The target is UPF0342 protein BT9727_0768 from Bacillus thuringiensis subsp. konkukian.

Target sequence: MTKNIHDVAYELQKAIAENDDFKTLKESYAAVQADAASKNLFDEFRTMQLSLQQKMMQGQEITEEDNQQAQEVVVRIQQDAKITKLMETEQRLNVVIGDVNKIIMKPLEELYSAQQQA

Starting minibinder: SDMETKVILSRLYNFLVRIANKFIGMRGRKFARGEEPTPEEKRELRKLLRVIERFEDYMRKLEAVAGPALRRLIEKMFRMLRTYKAMARAV

Backbone model:
């Protein structure tokens, strides 16, 4: 039995593209971008998220001030229905993608388990 | 509150998982071909592991004061990150 791994990967790509949450993600993203207030708030949130990510990458501590500032932005985000829908949809899709990644990496995970005394 | 904390943690966690999967995917293909890690790839692994450990330290601080639902999310994240670290080291 011969399967081309790349052909199977493209079938998976197509299934992801046809996923209802992926369609909803595209629609909710467009809705946010079309509303100036929602777009500006989402951009503010993305800037804050990138700042925290950069601190983690560079070994800087996420301080109580950072947490408080981030929470203030998140409170405003949670009051925006377009952004809330976008983020909830994104989270559902991230779970699906995560499950797929675990399935794909299972052979390597099993190999690692067989070598745990190394 | 725990609700805002869950949003922040989820965003940072998703970012971290994304970079872990990128490294594991790239190295997994080379591992399957019998290729040894380059010095650059070894540096990338060490950096990835340090970033994961920093996020775990951040989660421990939050877990100390978290209510039950947030604590369960954090414990799930610890378990999943343990698996990602093991896979990254293996490839």
């Amino acid at each position: 039995m011969t399967k081309n791994i790349h052909d199977v990967a493209y079938e998976l790509q197509k299934a992801i593209a046809e996923n209802d949450d992926f369609k909803t993600l595209k629609e909710s993203y467009a809705a946010v971008q079309a509303d100036a207030a929602s777009k500006n708030l989402f951009d503010e949130f993305r800037t804050m998220q990138l700042s925290l990510q950069q601190k983690m990458m560079q070994g800087q501590e996420i301080t109580e001030e950072d947490n408080q500032q981030a929470q203030e932005v998140v409170v405003r985000i949670q009051q925006d229905a377009k952004i809330t829908k976008l983020m909830e949809t994104e989270q559902r899709l991230n779970v699906v993608i995560g499950d797929v990644n675990k399935i794909i990496m299972k052979p390597l995970e099993e190999l690692y388990s067989a070598q745990q005394q190394a | 509150s725990d609700m805002e904390t869950k949003v922040i943690l989820s965003r940072l966690y998703n970012f971290l998982v994304r970079i872990a999967n990128k490294f594991i995917g790239m190295r997994g293909r080379k591992f399957a071909r019998g290729e040894e890690p380059t010095p650059e790839e070894k540096r990338e692994l060490r950096k990835l592991l340090r970033v994961i450990e920093r996020f775990e330290d951040y989660m421990r601080k939050l877990e100390a004061v978290a209510g039950p639902a947030l604590r369960r999310l954090i414990e799930k994240m610890f378990r999943m990150l343990r698996t990602y670290k093991a896979m990254a080291r293996a490839v």

All structures and binding effects described here are computed predictions, and none has been measured.

## Trial 1

Q: What does S10N+I19Q, in the binder's first helix, do to the starting design?

A: The pair is predicted to be beneficial and becomes the current lead. N10 only grazes target Q91, as serine does, while Q19 gives up isoleucine's packing against target M57. These contacts do not explain the gain.

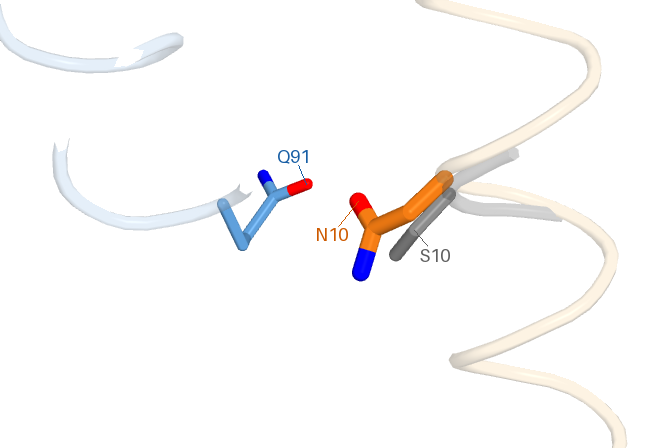
S10N beside target Q91, with the old side chain gray, the new one orange and target residues blue. Only one of the repeated predictions is pictured each time, with dashes for its possible hydrogen bonds; the description keeps to bonds found in a majority of the models.

## Trial 2

Q: E4I removes a charge near the start of helix 1. How does it fare?

A: It is predicted to be neutral and is not kept. Glutamate lies against target Q71, V74 and V75, whereas isoleucine meets V74, I77 and Q78. The binder shifts, gaining some packing and losing some, which may balance out.

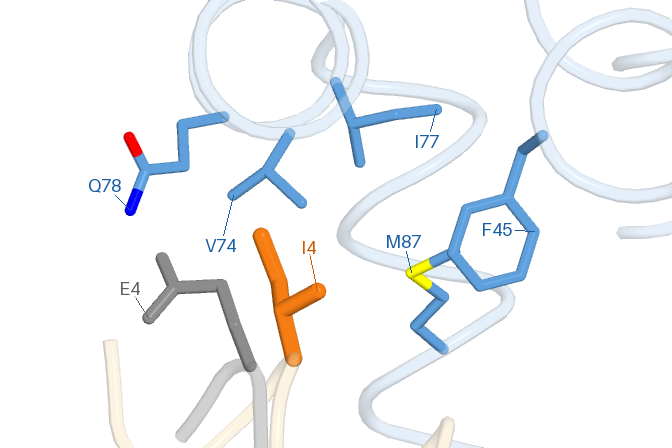
E4I among target F45, V74, I77, Q78 and M87, with the old binder overlaid on the new pose.

## Trial 3

Q: What about E4I+A69E, which adds a mutation in helix 3?

A: The ranking is about unchanged, and the current lead stays. I4 again meets target V74, I77 and Q78 in a shifted pose. Position 69 makes no lasting contact as either alanine or glutamate.

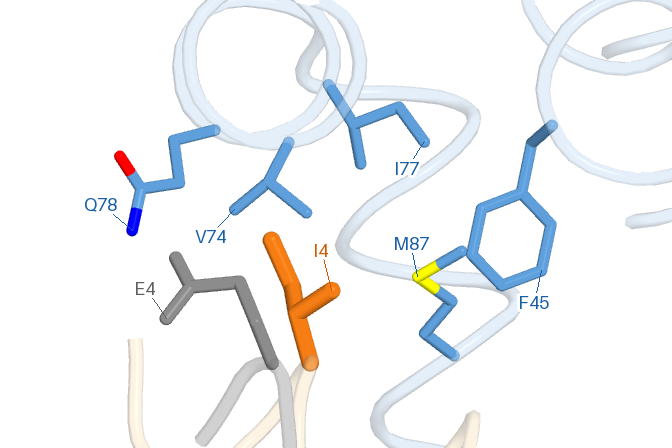
E4I near target V74, I77 and Q78, with the old binder superimposed on the new pose.

## Trial 4

Q: What happens when R11A shortens a side chain in helix 1?

A: The mutation is predicted to be neutral and is set aside. Arginine packs against target F45, hydrogen-bonds to Q49 and forms a salt bridge with E90, while alanine only touches Q49. Either those interactions are dispensable here, or new contacts with target N101, M105 and L111 compensate.

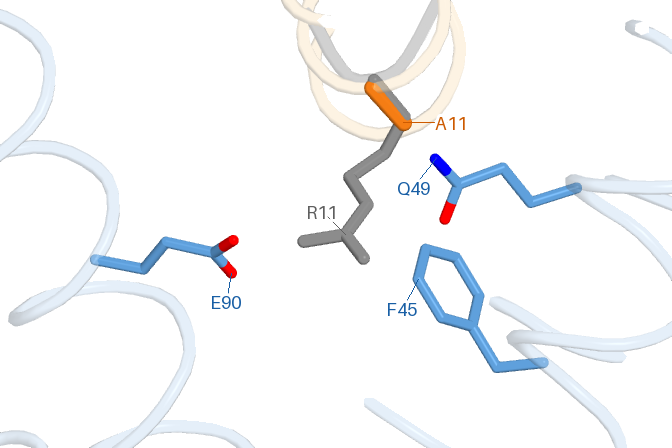
R11A with target F45, Q49 and E90.

## Trial 5

Q: How does R54L+K76E+T83L, spanning helices 2 and 3, compare?

A: It ranks higher and becomes the current lead. Position 54 trades a hydrogen bond to the backbone of target M56 for packing along M56 and loop residues G59, Q60 and E61. E76 forms a salt bridge with target K102, which lysine would tend to repel. L83, like threonine, rests against target E109. The packing and the charge pairing may both help, but neither is tested alone.

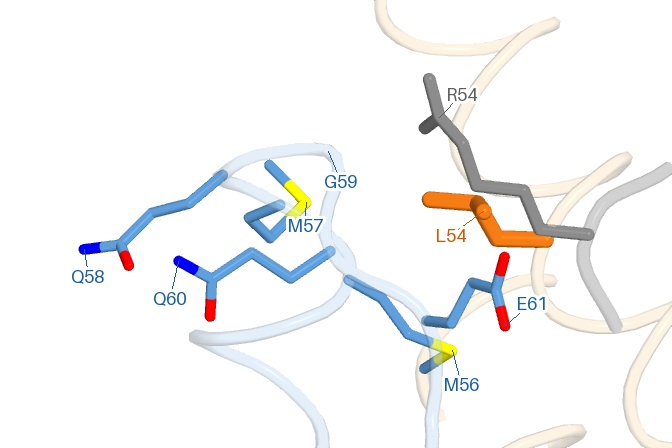
R54L along the target stretch from M56 to E61.

## Trial 6

Q: How does E4I do on this new background?

A: This time it ranks better and is carried forward. Isoleucine exchanges glutamate's contacts with target Q71 and V75 for I77 and M87, keeping V74 and Q78. This largely nonpolar patch plausibly suits it, even though binder S1 and T5 lose hydrogen bonds to target Q71. Given its earlier neutral results, the benefit seems to depend on the rest of the binder.

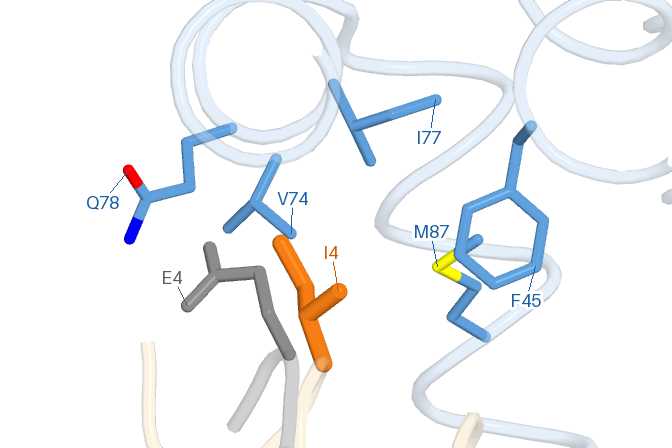
E4I with target F45, V74, I77, Q78 and M87, the old binder aligned to the new pose.

## Trial 7

Q: Y58L replaces an aromatic ring in helix 2. What follows?

A: The design ranks lower, so Y58 stays. Tyrosine leans on I62 in the target's loop, but leucine finds no stable partner, probably because it is too short to reach.

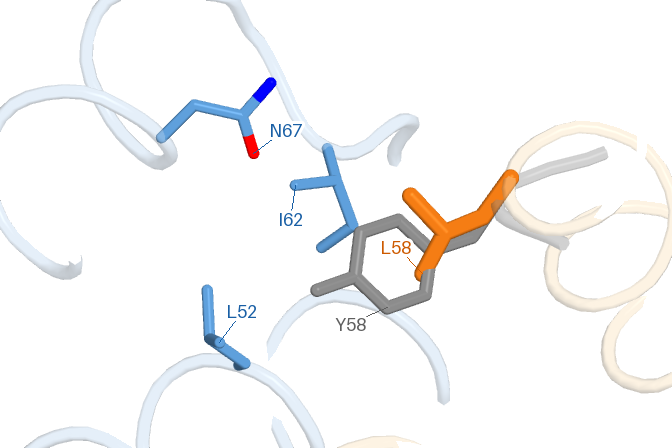
Y58L with target L52, I62 and N67.

## Trial 8

Q: What is the effect of R11L+R79K, in helices 1 and 3?

A: The pair is predicted to be strongly deleterious and is dropped. In the current lead, R11 engages target F45, Q49 and E90, while R79 merely brushes target E109. The variant cannot be placed reliably, so its contacts are unknown. R11L is the likelier cause, though it is not isolated. Since alanine is tolerated on an earlier lead, a poor fit of branched leucine may matter more than the missing salt bridge.

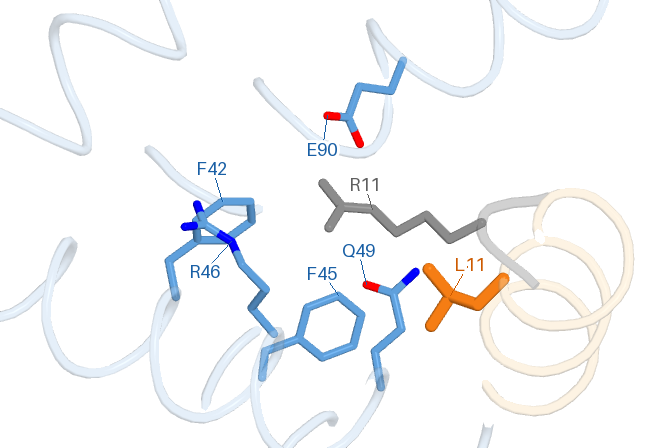
R11L with target F42, F45, R46, Q49 and E90.

## Trial 9

Q: I4L+V51M swaps hydrophobic residues in helices 1 and 2. Where does it rank?

A: It ranks about level with the current lead and is not adopted. L4 covers the same target patch as isoleucine, and M51 meets target M56 and M57 as valine does. Both sites seem to accept another nonpolar shape.

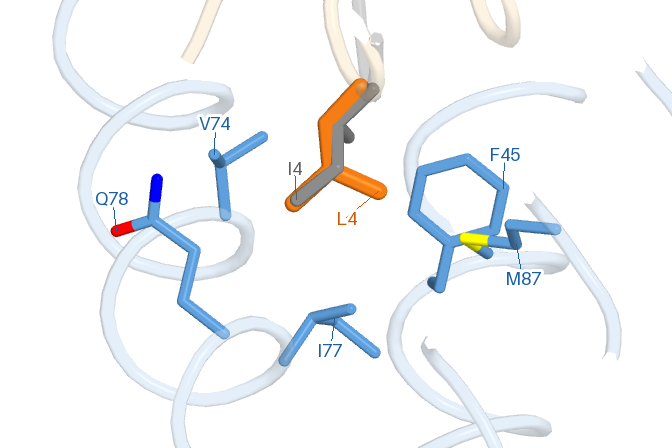
I4L among target F45, V74, I77, Q78 and M87.

## Trial 10

Q: What does L54Q do in helix 2?

A: By the model, it makes the design far less likely to bind, so L54 stays. Glutamine still touches target M56 and hydrogen-bonds to the G59 backbone, but leaves Q60 and E61. Binder L12 and V51 also lose hold of target M56. The new hydrogen bond apparently cannot repay the disturbed packing around that methionine.

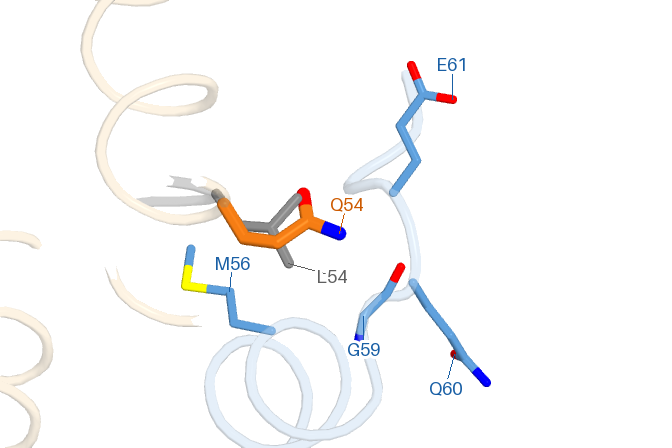
L54Q against target M56, G59, Q60 and E61.

## Trial 11

Q: K6A removes a lysine from helix 1. What is the result?

A: It ranks slightly higher and joins the current lead. Alanine keeps lysine's contact with target Q91, while binder V7 loses target F45. The contacts offer no clear reason for the small gain, although alanine generally favors helices.

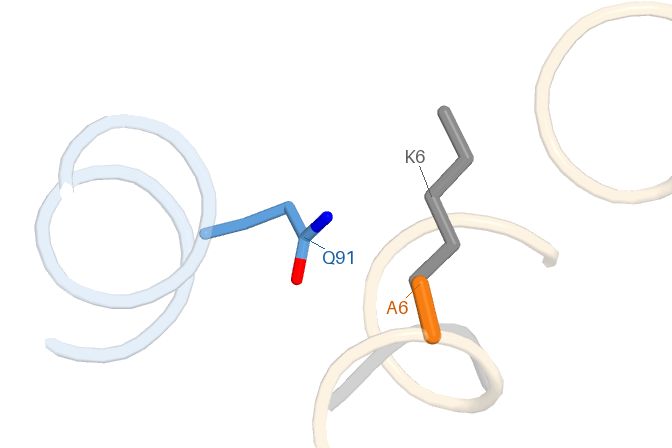
K6A next to target Q91.

## Trial 12

Q: How does E76S+A86M, both in helix 3, perform?

A: It is predicted to be neutral, and neither mutation is kept. Serine loses glutamate's contact with target K102, and position 86 moves from target Y112 to Q116. Either these contacts count for little or their effects cancel.

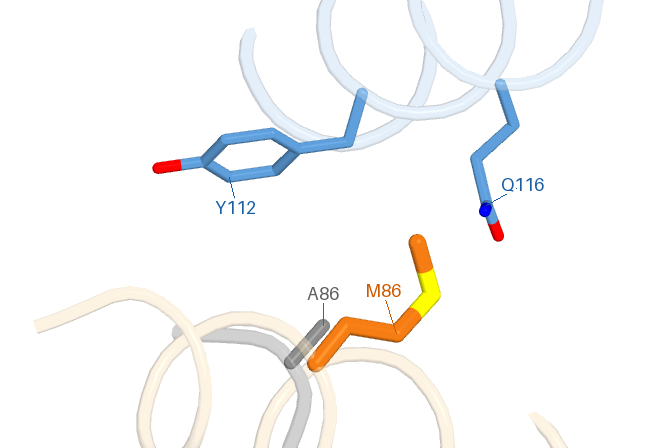
A86M with target Y112 and Q116.

## Trial 13

Q: V51L+E76W+A86I enlarges side chains in helices 2 and 3. How does it rank?

A: It ranks far worse and is discarded. Each position keeps its target partners: M56 and M57 for 51, K102 for 76, and Y112 for 86. Elsewhere, binder I4 loses target I77, binder R11 loses target F45, and binder D57 approaches the like-charged target E61. The added bulk may unsettle the interface, but no single mutation can be blamed.

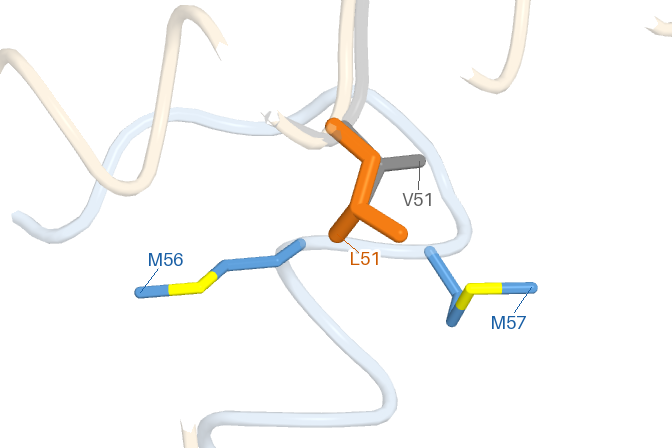
V51L beside target M56 and M57.

## Trial 14

Q: What comes of I8L+L62N, in helices 1 and 2?

A: The design is more likely to bind, by the model, and becomes the current lead. Where isoleucine touches only target F45, L8 also reaches M48 and Q49. Position 62 stays at the fringe, near target N67. Binder R11 and Y58 gain hydrogen bonds to target Q49 and N67, respectively. Leucine's shape may seat helix 1 better, though L62N could also contribute.

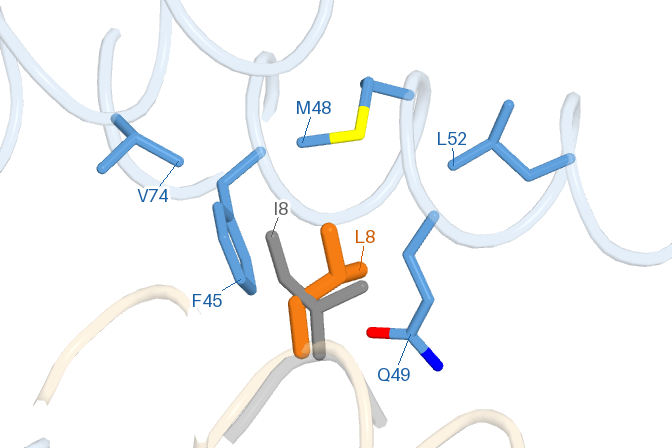
I8L among target F45, M48, Q49, L52 and V74.

## Trial 15

Q: K61R keeps a positive charge in helix 2. What is its effect?

A: The ranking hardly moves, and K61 stays. Arginine preserves the salt bridge to target E64, adding a hydrogen bond to the I62 backbone and contact with N67. Binder Y58 loses target L52, however, which may offset these additions.

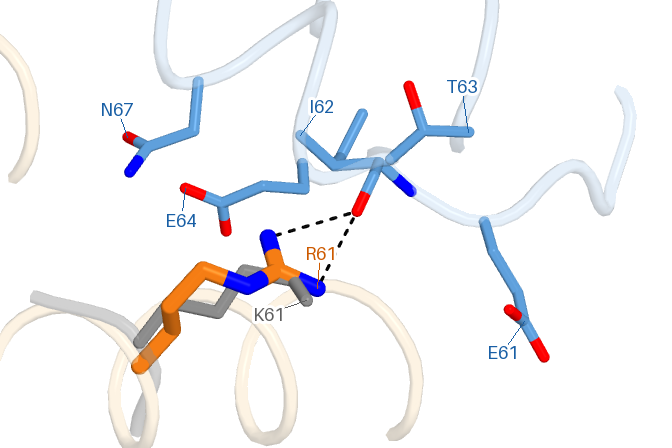
K61R near target E61, I62, T63, E64 and N67.

## Trial 16

Q: F55Y adds a hydroxyl group in helix 2. How does it compare?

A: It is predicted to be neutral and is not retained. Either ring rests on target M56, and the hydroxyl gains no hydrogen bond to the target.

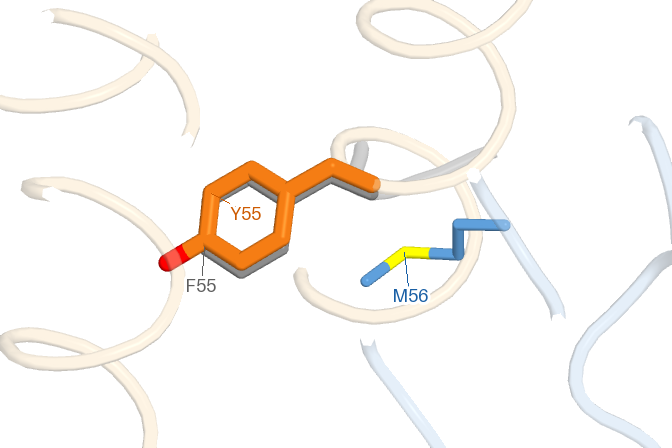
F55Y against target M56.

## Trial 17

Q: Where does L54A+L83I, in helices 2 and 3, place the design?

A: It ranks about the same, leaving the current lead in place. A54 keeps target M56 but leaves the loop, and I83 keeps target E109 but loses M105 and Y112. Set beside L54Q, this suggests that nonpolar character matters more than size at 54, although L83I complicates the comparison.

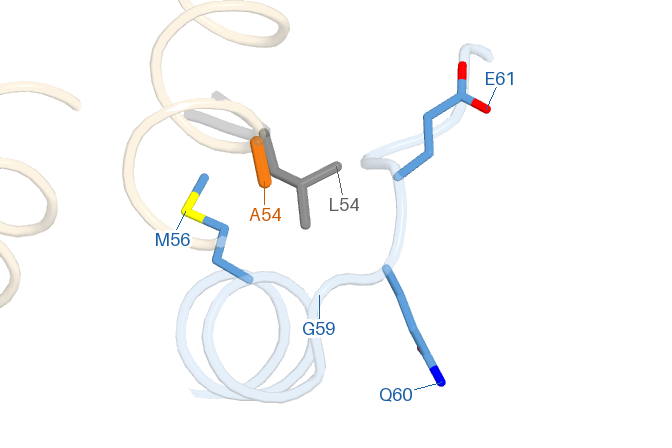
L54A with target M56, G59, Q60 and E61.

## The final design

The best design is the lead from trial 14, which ranks far higher than the start and carries E4I+K6A+I8L+S10N+I19Q+R54L+L62N+K76E+T83L.

Final sequence: SDMITAVLLNRLYNFLVRQANKFIGMRGRKFARGEEPTPEEKRELRKLLRVIELFEDYMRKNEAVAGPALRRLIEEMFRMLRLYKAMARAV

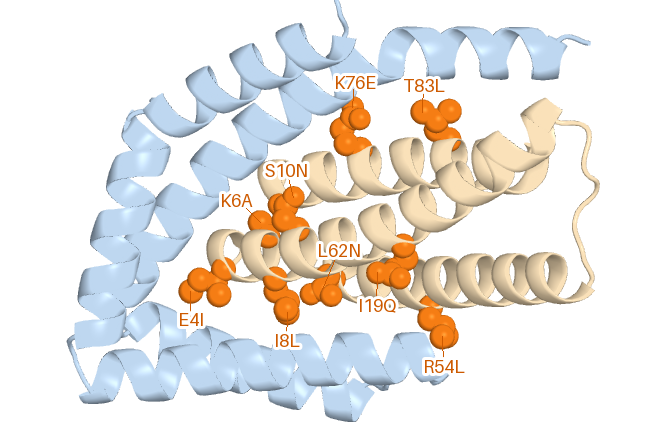
The final complex, with the target pale blue, the binder pale orange and side chains that differ from the start as orange spheres.

On binder helix 1, the predictions favor isoleucine or leucine at 4 against target V74, I77 and M87. They also favor leucine at 8, tested together with N62, against target F45 and M48. Binder R11 pairs with target Q49 and E90, though alanine is tolerated on an earlier lead.

Around target M56 and M57, the modelled interface relies on nonpolar binder residues at 12, 15, 51, 54 and 55, with Y58 reaching target I62 and N67. Binder K61 complements target E64. On helix 3, M80, L83 and M87 cover target M105 and Y112, while E76 and R79 face the opposite charges of target K102 and E109.

The predictions disfavor glutamine at 54, leucine at 58, R11L+R79K and the bulkier V51L+E76W+A86I. Overall they favor well-fitted nonpolar packing, and an extra hydrogen bond does not by itself raise a design's rank.